# Mutating a minibinder against a HIT domain-containing protein

Target, a HIT domain-containing protein from Candidatus Paceibacterota (possibly one domain of it): MSEDLVFQTKNFTVGRHPQPFVSRADGGHLRIFPKNNEVSCINDLSVEESIELIRLQRVVREALMTAMNKRGVAVVWVNLEDLGNWAFKRGERPVLHIHVFGRARDAVKQPFPEAVNLPDRSTGFYDGFEALNQGDMKAIAEEMAMVFARPEYQDDQWGL

Starting minibinder, 64 residues: SSESKKFEELSPEEQKVLEKLRDRYIELAEEGKLSFDAVVALAFLMEEGEISDDFIEAAKKILS

The two are predicted to dock like this:
Amino acid sequence: MSEDLVFQTKNFTVGRHPQPFVSRADGGHLRIFPKNNEVSCINDLSVEESIELIRLQRVVREALMTAMNKRGVAVVWVNLEDLGNWAFKRGERPVLHIHVFGRARDAVKQPFPEAVNLPDRSTGFYDGFEALNQGDMKAIAEEMAMVFARPEYQDDQWGL
Amino acid sequence: SSESKKFEELSPEEQKVLEKLRDRYIELAEEGKLSFDAVVALAFLMEEGEISDDFIEAAKKILS
């Protein structure tokens, strides 16, 4: 977890996925987790946590796009997906987490603008996918710090 | 020029820039005029992350 941690807020963490569904060169893959692992879906969040999560998603989306473009990956869109249904494959209780998929214009394995392709890992589809590297993670964290400081994200305007 | 360093590896002058920025952010966030997550973000960079030269320059601009 700590080697994958990019950023945190009051109630959430942002980390890279170490075994990504979207390879670094195709746009990269982050996840947002609530710090409270008893949260299974968005309906379990308080009003405050829900507002915090939406703000965080906006900031993460912009930071991923900006940082990766500066680093040579032409991310032009970001998908935000709750895939908690996957826990049912292992008979486990879902823990809420939001997948953040960067979508690179020239992606090879996850072509844009097609839907993100998410076949079972047993197909080998994800073989050779690379996680975001440490430099990427540091650049994203710095960009998030800059974006959160913008006047449009002040707590007064968000009810936080 | 995008080299990054841990907070402890920065010069004393650079460390002071970030400490002043954090104090400014805390003051604004307490008034609701900045996201408290901006404070948490800056604290995270200073405590566990790395800071680039570009970030230091942006901080100086904000403080000027």
């Amino acid at each position: 977890m700590s080697e994958d941690l990019v950023f945190q807020t009051k109630n959430f963490t942002v980390g890279r996925h170490p075994q990504p569904f979207v390879s670094r060169a195709d746009g990269g893959h982050l996840r947002i987790f609530p710090k409270n692992n008893e949260v299974s879906c968005i309906n379990d969040l308080s009003v405050e946590e829900s507002i915090e999560l939406i703000r965080l998603q906006r900031v993460v989306r912009e930071a991923l796009m900006t940082a990766m473009n500066k680093r040579g990956v032409a991310v032009v869109w970001v998908n935000l997906e709750d895939l908690g249904n996957w826990a049912f494959k292992r008979g486990e209780r879902p823990v809420l987490h939001i997948h953040v998929f960067g979508r690179a214009r020239d992606a090879v394995k996850q072509p844009f603008p097609e839907a993100v392709n998410l076949p079972d890992r047993s197909t080998g589809f994800y073989d050779g996918f690379e996680a975001l590297n440490q430099g990427d993670m540091k650049a994203i964290a710095e960009e998030m710090a800059m974006v959160f400081a913008r006047p449009e994200y002040q707590d007064d305007q968000w009810g936080l | 020029s995008s080299e990054s360093k841990k907070f402890e590896e920065l010069s004393p002058e650079e460390q002071k820039v970030l400490e002043k920025l954090r104090d400014r952010y805390i003051e604004l966030a307490e008034e609701g005029k900045l996201s408290f997550d901006a404070v948490v973000a800056l604290a995270f960079l200073m405590e566990e992350g790395e800071i680039s030269d570009d970030f230091i320059e942006a901080a100086k601009k904000i403080l000027s």

The site centred on a target helix bearing Lys138, Glu142, Ala145, Met146, Phe148 and Ala149, flanked by Phe7, Thr9, Arg55, Asp155 and Asp156. The starting binder laid its second helix across this surface, with further contacts from its first and third helices and the connecting loops. All structures and all shifts in binding described here came from computation, not from experiment.

## Trial 1: F36A

Binder Phe36, at the start of helix 2, hydrogen-bonded through its backbone to target Asp155. With alanine there, the design ranked higher than the starting sequence, and F36A was carried forward. The backbone bond remained. The ring had no steady packing partner on the target, so trading it for a small, helix-favouring residue probably sacrificed little.

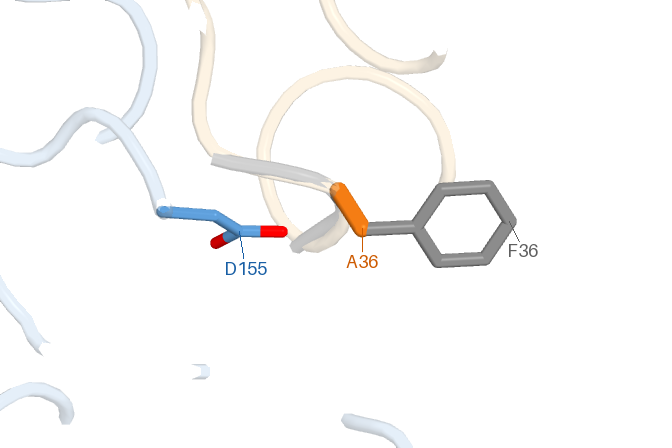
F36A, with the old side chain in gray, the new one in orange and target Asp155 in blue. In every panel, a dashed line is a polar contact in that particular model; the text goes by what most predictions agree on, which may be fewer bonds.

## Trial 2: L34W

Leu34, in the binder loop before helix 2, rested against target Ala149. Tryptophan made the predicted affinity far lower, and leucine stayed. The variant could not be placed reliably on the target. A plausible reading is that the indole was too bulky for a loop lying so close to the target helix.

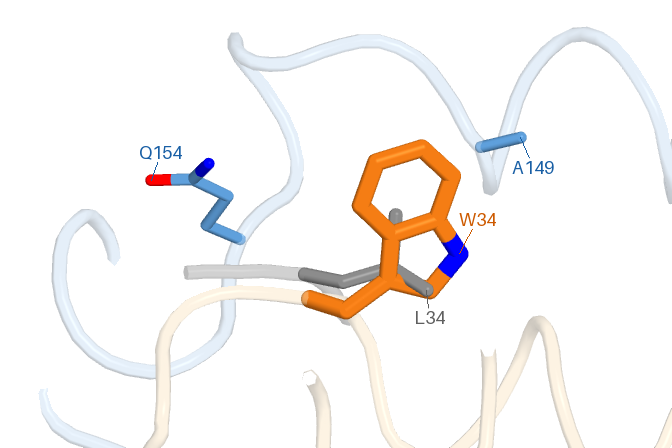
L34W beside target Ala149 and Gln154.

## Trial 3: A38H

The methyl group of Ala38, in binder helix 2, sat against target Phe148 and Ala149. The histidine variant was far inferior by the score and was dropped. No dependable complex emerged. Alanine lets helices approach closely, and a larger, polar ring probably could not fit this nonpolar contact.

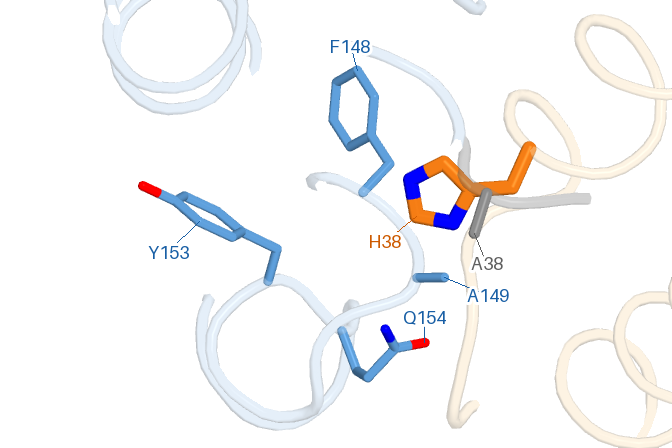
A38H with target Phe148, Ala149, Tyr153 and Gln154.

## Trial 4: L45F

Binder Leu45, late in helix 2, lay along target Ala141, Glu142 and Ala145. Phenylalanine ranked far lower than the best design so far and was not kept. Its binding geometry was uncertain, but a rigid, flat ring may have been unable to follow the surface that leucine occupied.

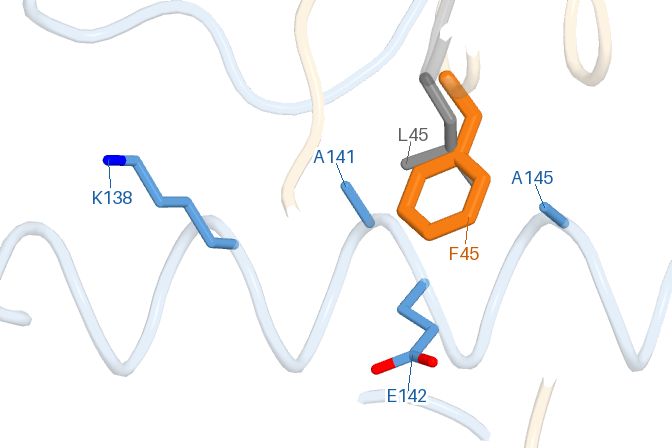
L45F with target Lys138, Ala141, Glu142 and Ala145.

## Trial 5: A41M

In the middle of binder helix 2, Ala41 contacted target Phe7 and Ala145. Predicted affinity was much lower with methionine, so alanine was retained. The modelling found no convincing bound arrangement. As at position 38, there was probably too little room for a long side chain, even a flexible one.

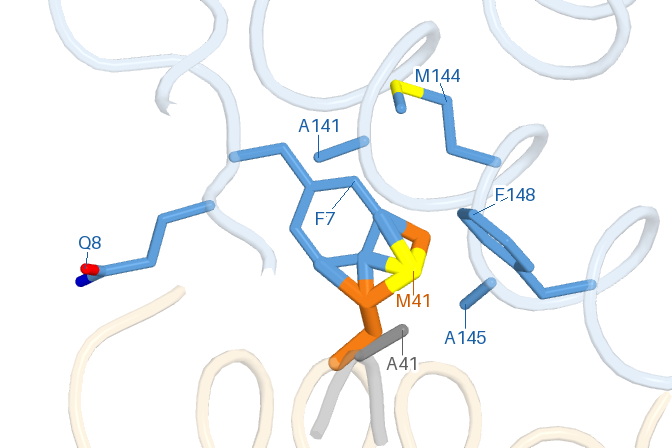
A41M among target Phe7, Gln8, Ala141, Met144, Ala145 and Phe148.

## Trial 6: F44L

Phe44 of binder helix 2 leaned on target Leu5 and Val6. Changing it to leucine gave a design that ranked far lower and was set aside. No trustworthy interface was available to inspect. Leucine is also hydrophobic, so the ring's reach or shape may have mattered, either against the target or within the binder's own fold.

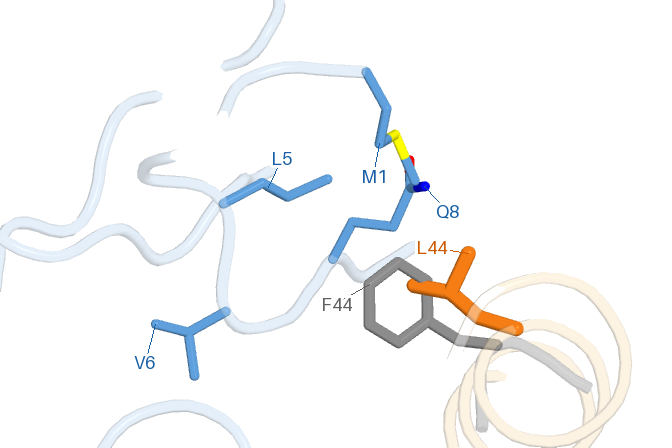
F44L near target Met1, Leu5, Val6 and Gln8.

## Trial 7: D37L and F44I

Two residues of binder helix 2 changed together. Asp37 had formed a salt bridge with target Arg55 and touched Thr9 and Phe148, while lying near the like charge of Glu52. Binder Phe44 had contacted target Leu5 and Val6.

The pair was far inferior by the score, and neither mutation was kept. The binder's placement was unresolved. Leucine would relieve any repulsion from Glu52 but forfeit the salt bridge, and isoleucine again removed the ring at position 44. Their effects could not be separated.

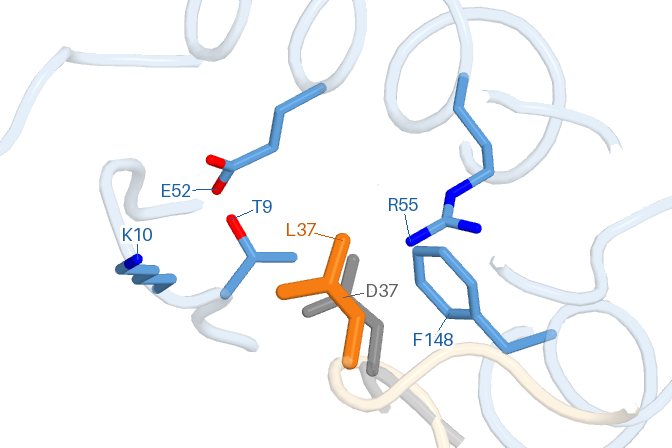
D37L, overlaid on the earlier design's pose, with target Thr9, Lys10, Glu52, Arg55 and Phe148.

## Trial 8: A36I

Binder Ala36 met the target through its backbone hydrogen bond to Asp155. Isoleucine lowered the predicted affinity sharply, and alanine remained. The prediction did not settle on a credible complex. Size alone seemed an unlikely cause, since phenylalanine had been accommodated here. Isoleucine branches right beside the backbone, which may have crowded the first turn of helix 2.

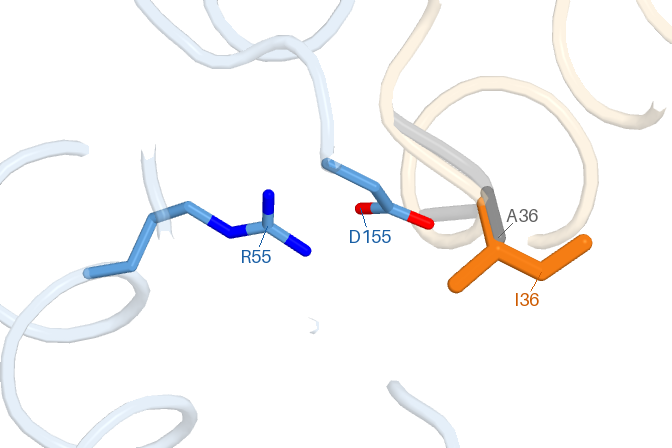
A36I beside target Arg55 and Asp155.

## Trial 9: K33E

In the best design so far, binder loop residue Lys33 only grazed target Gln154 and Asp156. The charge reversal to glutamate ranked far lower and was discarded, with no reliable bound structure. Lys33 had formed a salt bridge with Asp156 in the starting model, which suggests that a negative charge here was repelled by this acidic part of the target.

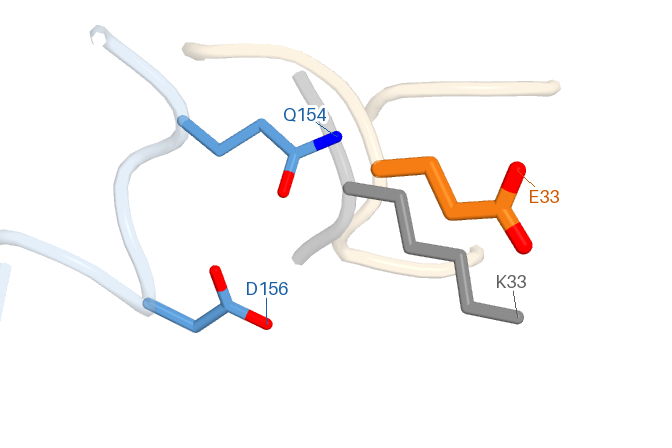
K33E with target Gln154 and Asp156.

## Trial 10: Y25W and E31K

Both mutations fell in binder helix 1, where Tyr25 touched target Ala149 and Glu31 made only marginal contact with target Asp156. The double mutant was superior by the score and became the best design so far.

Trp25 reached target Met146 as well as Ala149, while Lys31 stayed at the fringe of Asp156. Elsewhere, binder Ile62 gained contact with Met146, binder Phe44 lost target Val6, and binder Leu45 lost target Ala141. The larger ring may have covered more nonpolar surface, and lysine may have suited the acidic neighbourhood, but this trial could not divide the credit.

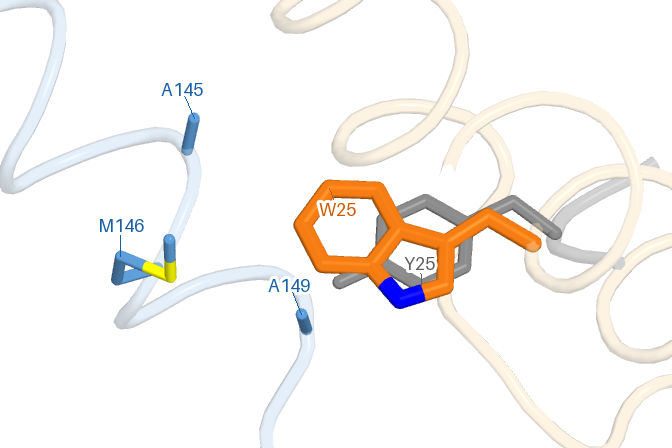
Y25W with target Ala145, Met146 and Ala149.

## Trial 11: W25F

Binder Trp25, which spanned target Met146 and Ala149, was changed to phenylalanine. Predicted affinity was lower, so tryptophan stayed. Phe25 kept the contact with Ala149 but no longer reached Met146. Because Lys31 was present in both designs, the comparison suggested that the indole's extra reach was useful in itself.

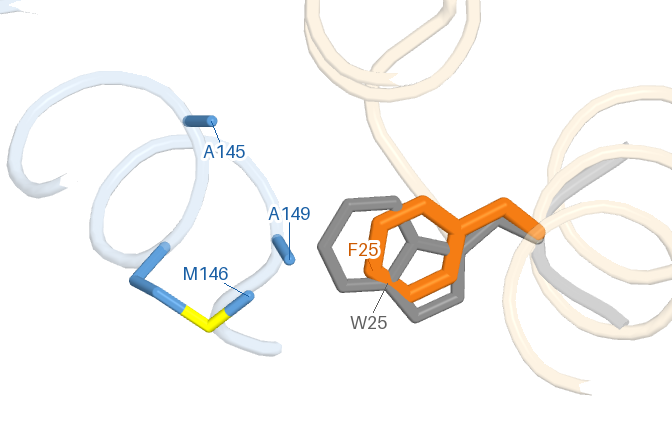
W25F beside target Ala145, Met146 and Ala149.

## Trial 12: L45M

By this point, Leu45 in binder helix 2 packed only against target Glu142. Methionine ranked higher and was carried forward. Met45 touched the same residue, while binder Ala41 lost its packing with target Ala145, and binder Glu50 lost its packing with target Lys138 but kept their salt bridge. These contacts did not explain the gain. An unbranched, flexible chain may simply have fitted more easily than leucine or phenylalanine.

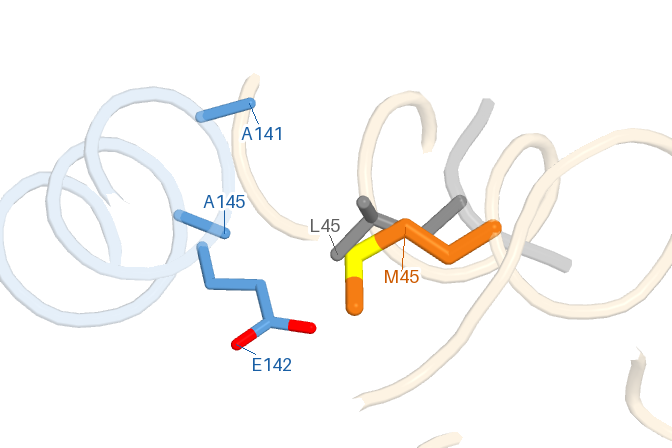
L45M with target Ala141, Glu142 and Ala145.

## Trial 13: A58G

Ala58, in binder helix 3, lay against target Met146. The glycine variant ranked about level with the best design so far and was not adopted. Gly58 hardly reached Met146. The methyl group apparently contributed little, perhaps because binder Trp25, Phe55 and Ile62 also covered that methionine.

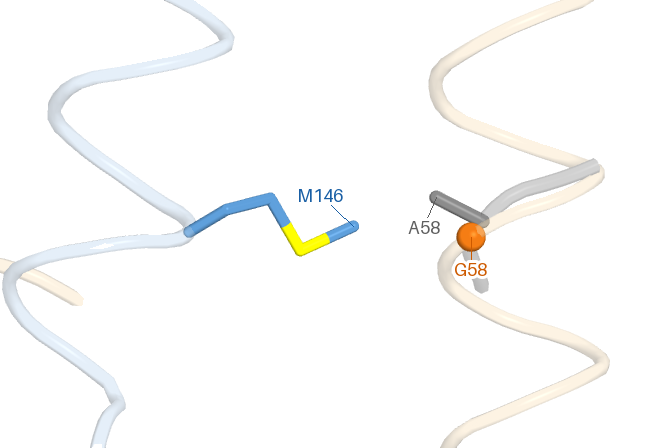
A58G next to target Met146.

## Trial 14: M46F and I51T

Binder Met46, in helix 2, had no persistent target contact, and Ile51, in the following loop, just brushed target Glu142. Mutating both gave a far lower predicted affinity, and the pair was dropped. No well-defined complex was obtained. Both hydrophobic residues may help hold the binder's own helices together, although the loss could not be assigned to either mutation.

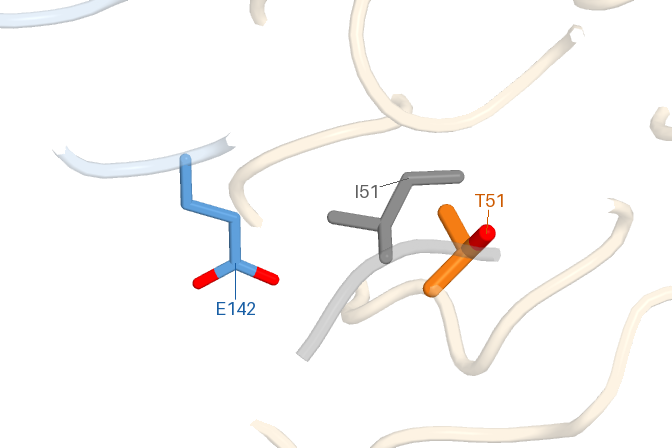
I51T near target Glu142.

## Trial 15: I51N

Binder Ile51, with its glancing contact to target Glu142, was next mutated alone. Asparagine proved far inferior by the score, and isoleucine was retained. The docking was again uncertain. So slight a target contact could hardly account for the loss. More likely, a nonpolar side chain here anchored the loop that presents binder Glu50 and Ser52 to the target, which would also fit the preceding trial.

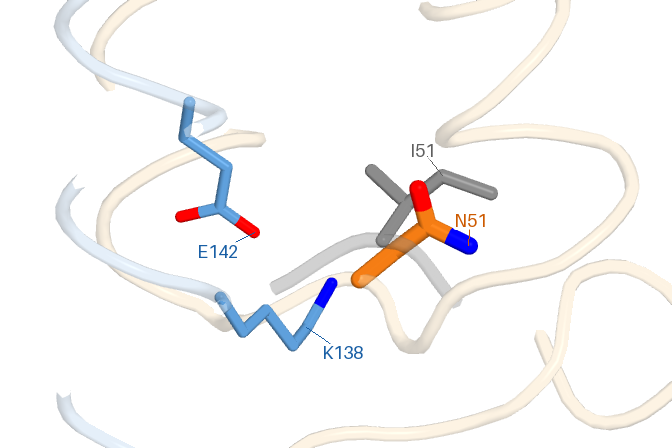
I51N with target Lys138 and Glu142.

## Trial 16: A36H

Binder Ala36, still bonded through its backbone to target Asp155, was replaced by histidine. Predicted affinity was essentially unchanged, and alanine stayed. His36 preserved the backbone bond. Binder Ser35 exchanged its hydrogen bond to target Arg55 for one to the backbone of target Phe148, and binder Ala41 regained target Ala145. Tolerance of a ring supported the idea that branching, more than bulk, had counted against isoleucine.

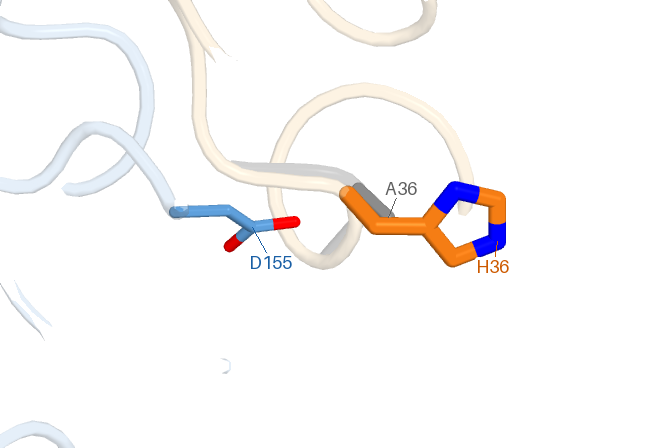
A36H beside target Asp155.

## Trial 17: W25F

Phenylalanine again replaced binder Trp25, which lay over target Met146 and Ala149, this time with Met45 present. The variant ranked lower and was not kept. Phe25 touched only Ala149, and binder Ala58 also lost its contact with Met146. The same result in two backgrounds strengthened the inference that tryptophan helped by covering Met146.

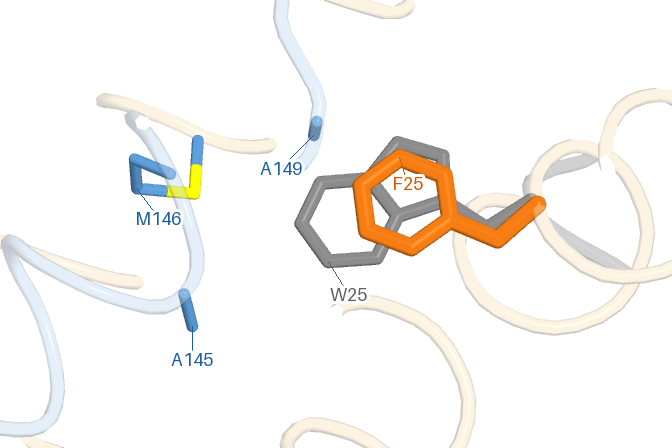
W25F with target Ala145, Met146 and Ala149.

## The final design

The best design overall came from trial 12 and carried Y25W, E31K, F36A and L45M. It ranked far higher than the starting design, and its interface was predicted with confidence.

Final sequence: SSESKKFEELSPEEQKVLEKLRDRWIELAEKGKLSADAVVALAFMMEEGEISDDFIEAAKKILS

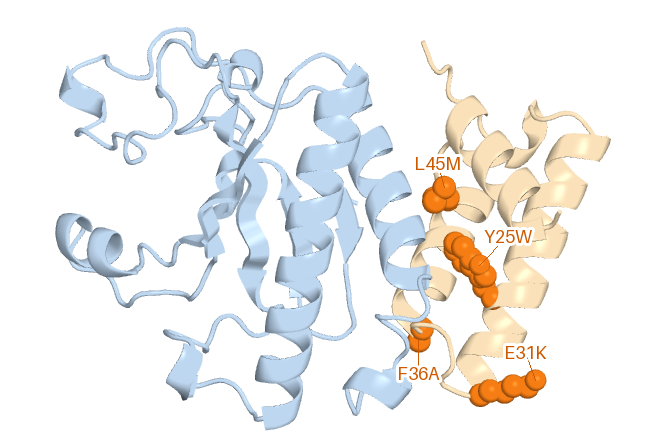
The final complex, with the target in pale blue, the binder in pale orange and the side chains that differ from the start as orange spheres.

## What this target wants from a binder

The predictions favoured a close-fitting helix with small residues at its centre: binder Ala38 against target Phe148 and Ala149, and binder Ala41 against target Phe7. Around these, they favoured leucine at binder position 34 against Ala149, flexible methionine at 45 against Glu142, and tryptophan at 25 across Met146 and Ala149. Binder Phe55 and Ile62 added nonpolar cover for Met146.

Polar contacts held both ends of the modelled interface. At one end, binder Ser35 and Asp37 engaged target Arg55, binder Gly32 and Lys33 engaged target Asp156, and the backbone of binder residue 36 bonded to target Asp155, with alanine or histidine serving about equally well. At the other, binder Glu50 and Ser52 paired with target Lys138 and Glu142. Several of these residues were never varied alone, so their individual worth remained unknown.

The predictions disfavoured added bulk at binder positions 34, 38 and 41, phenylalanine at 45 or 25, isoleucine at 36 and a negative charge at 33. They also favoured keeping Phe44 and Ile51, although neither packed against the target in the final model, so sparse contact with the target was a poor guide to which residues could be replaced.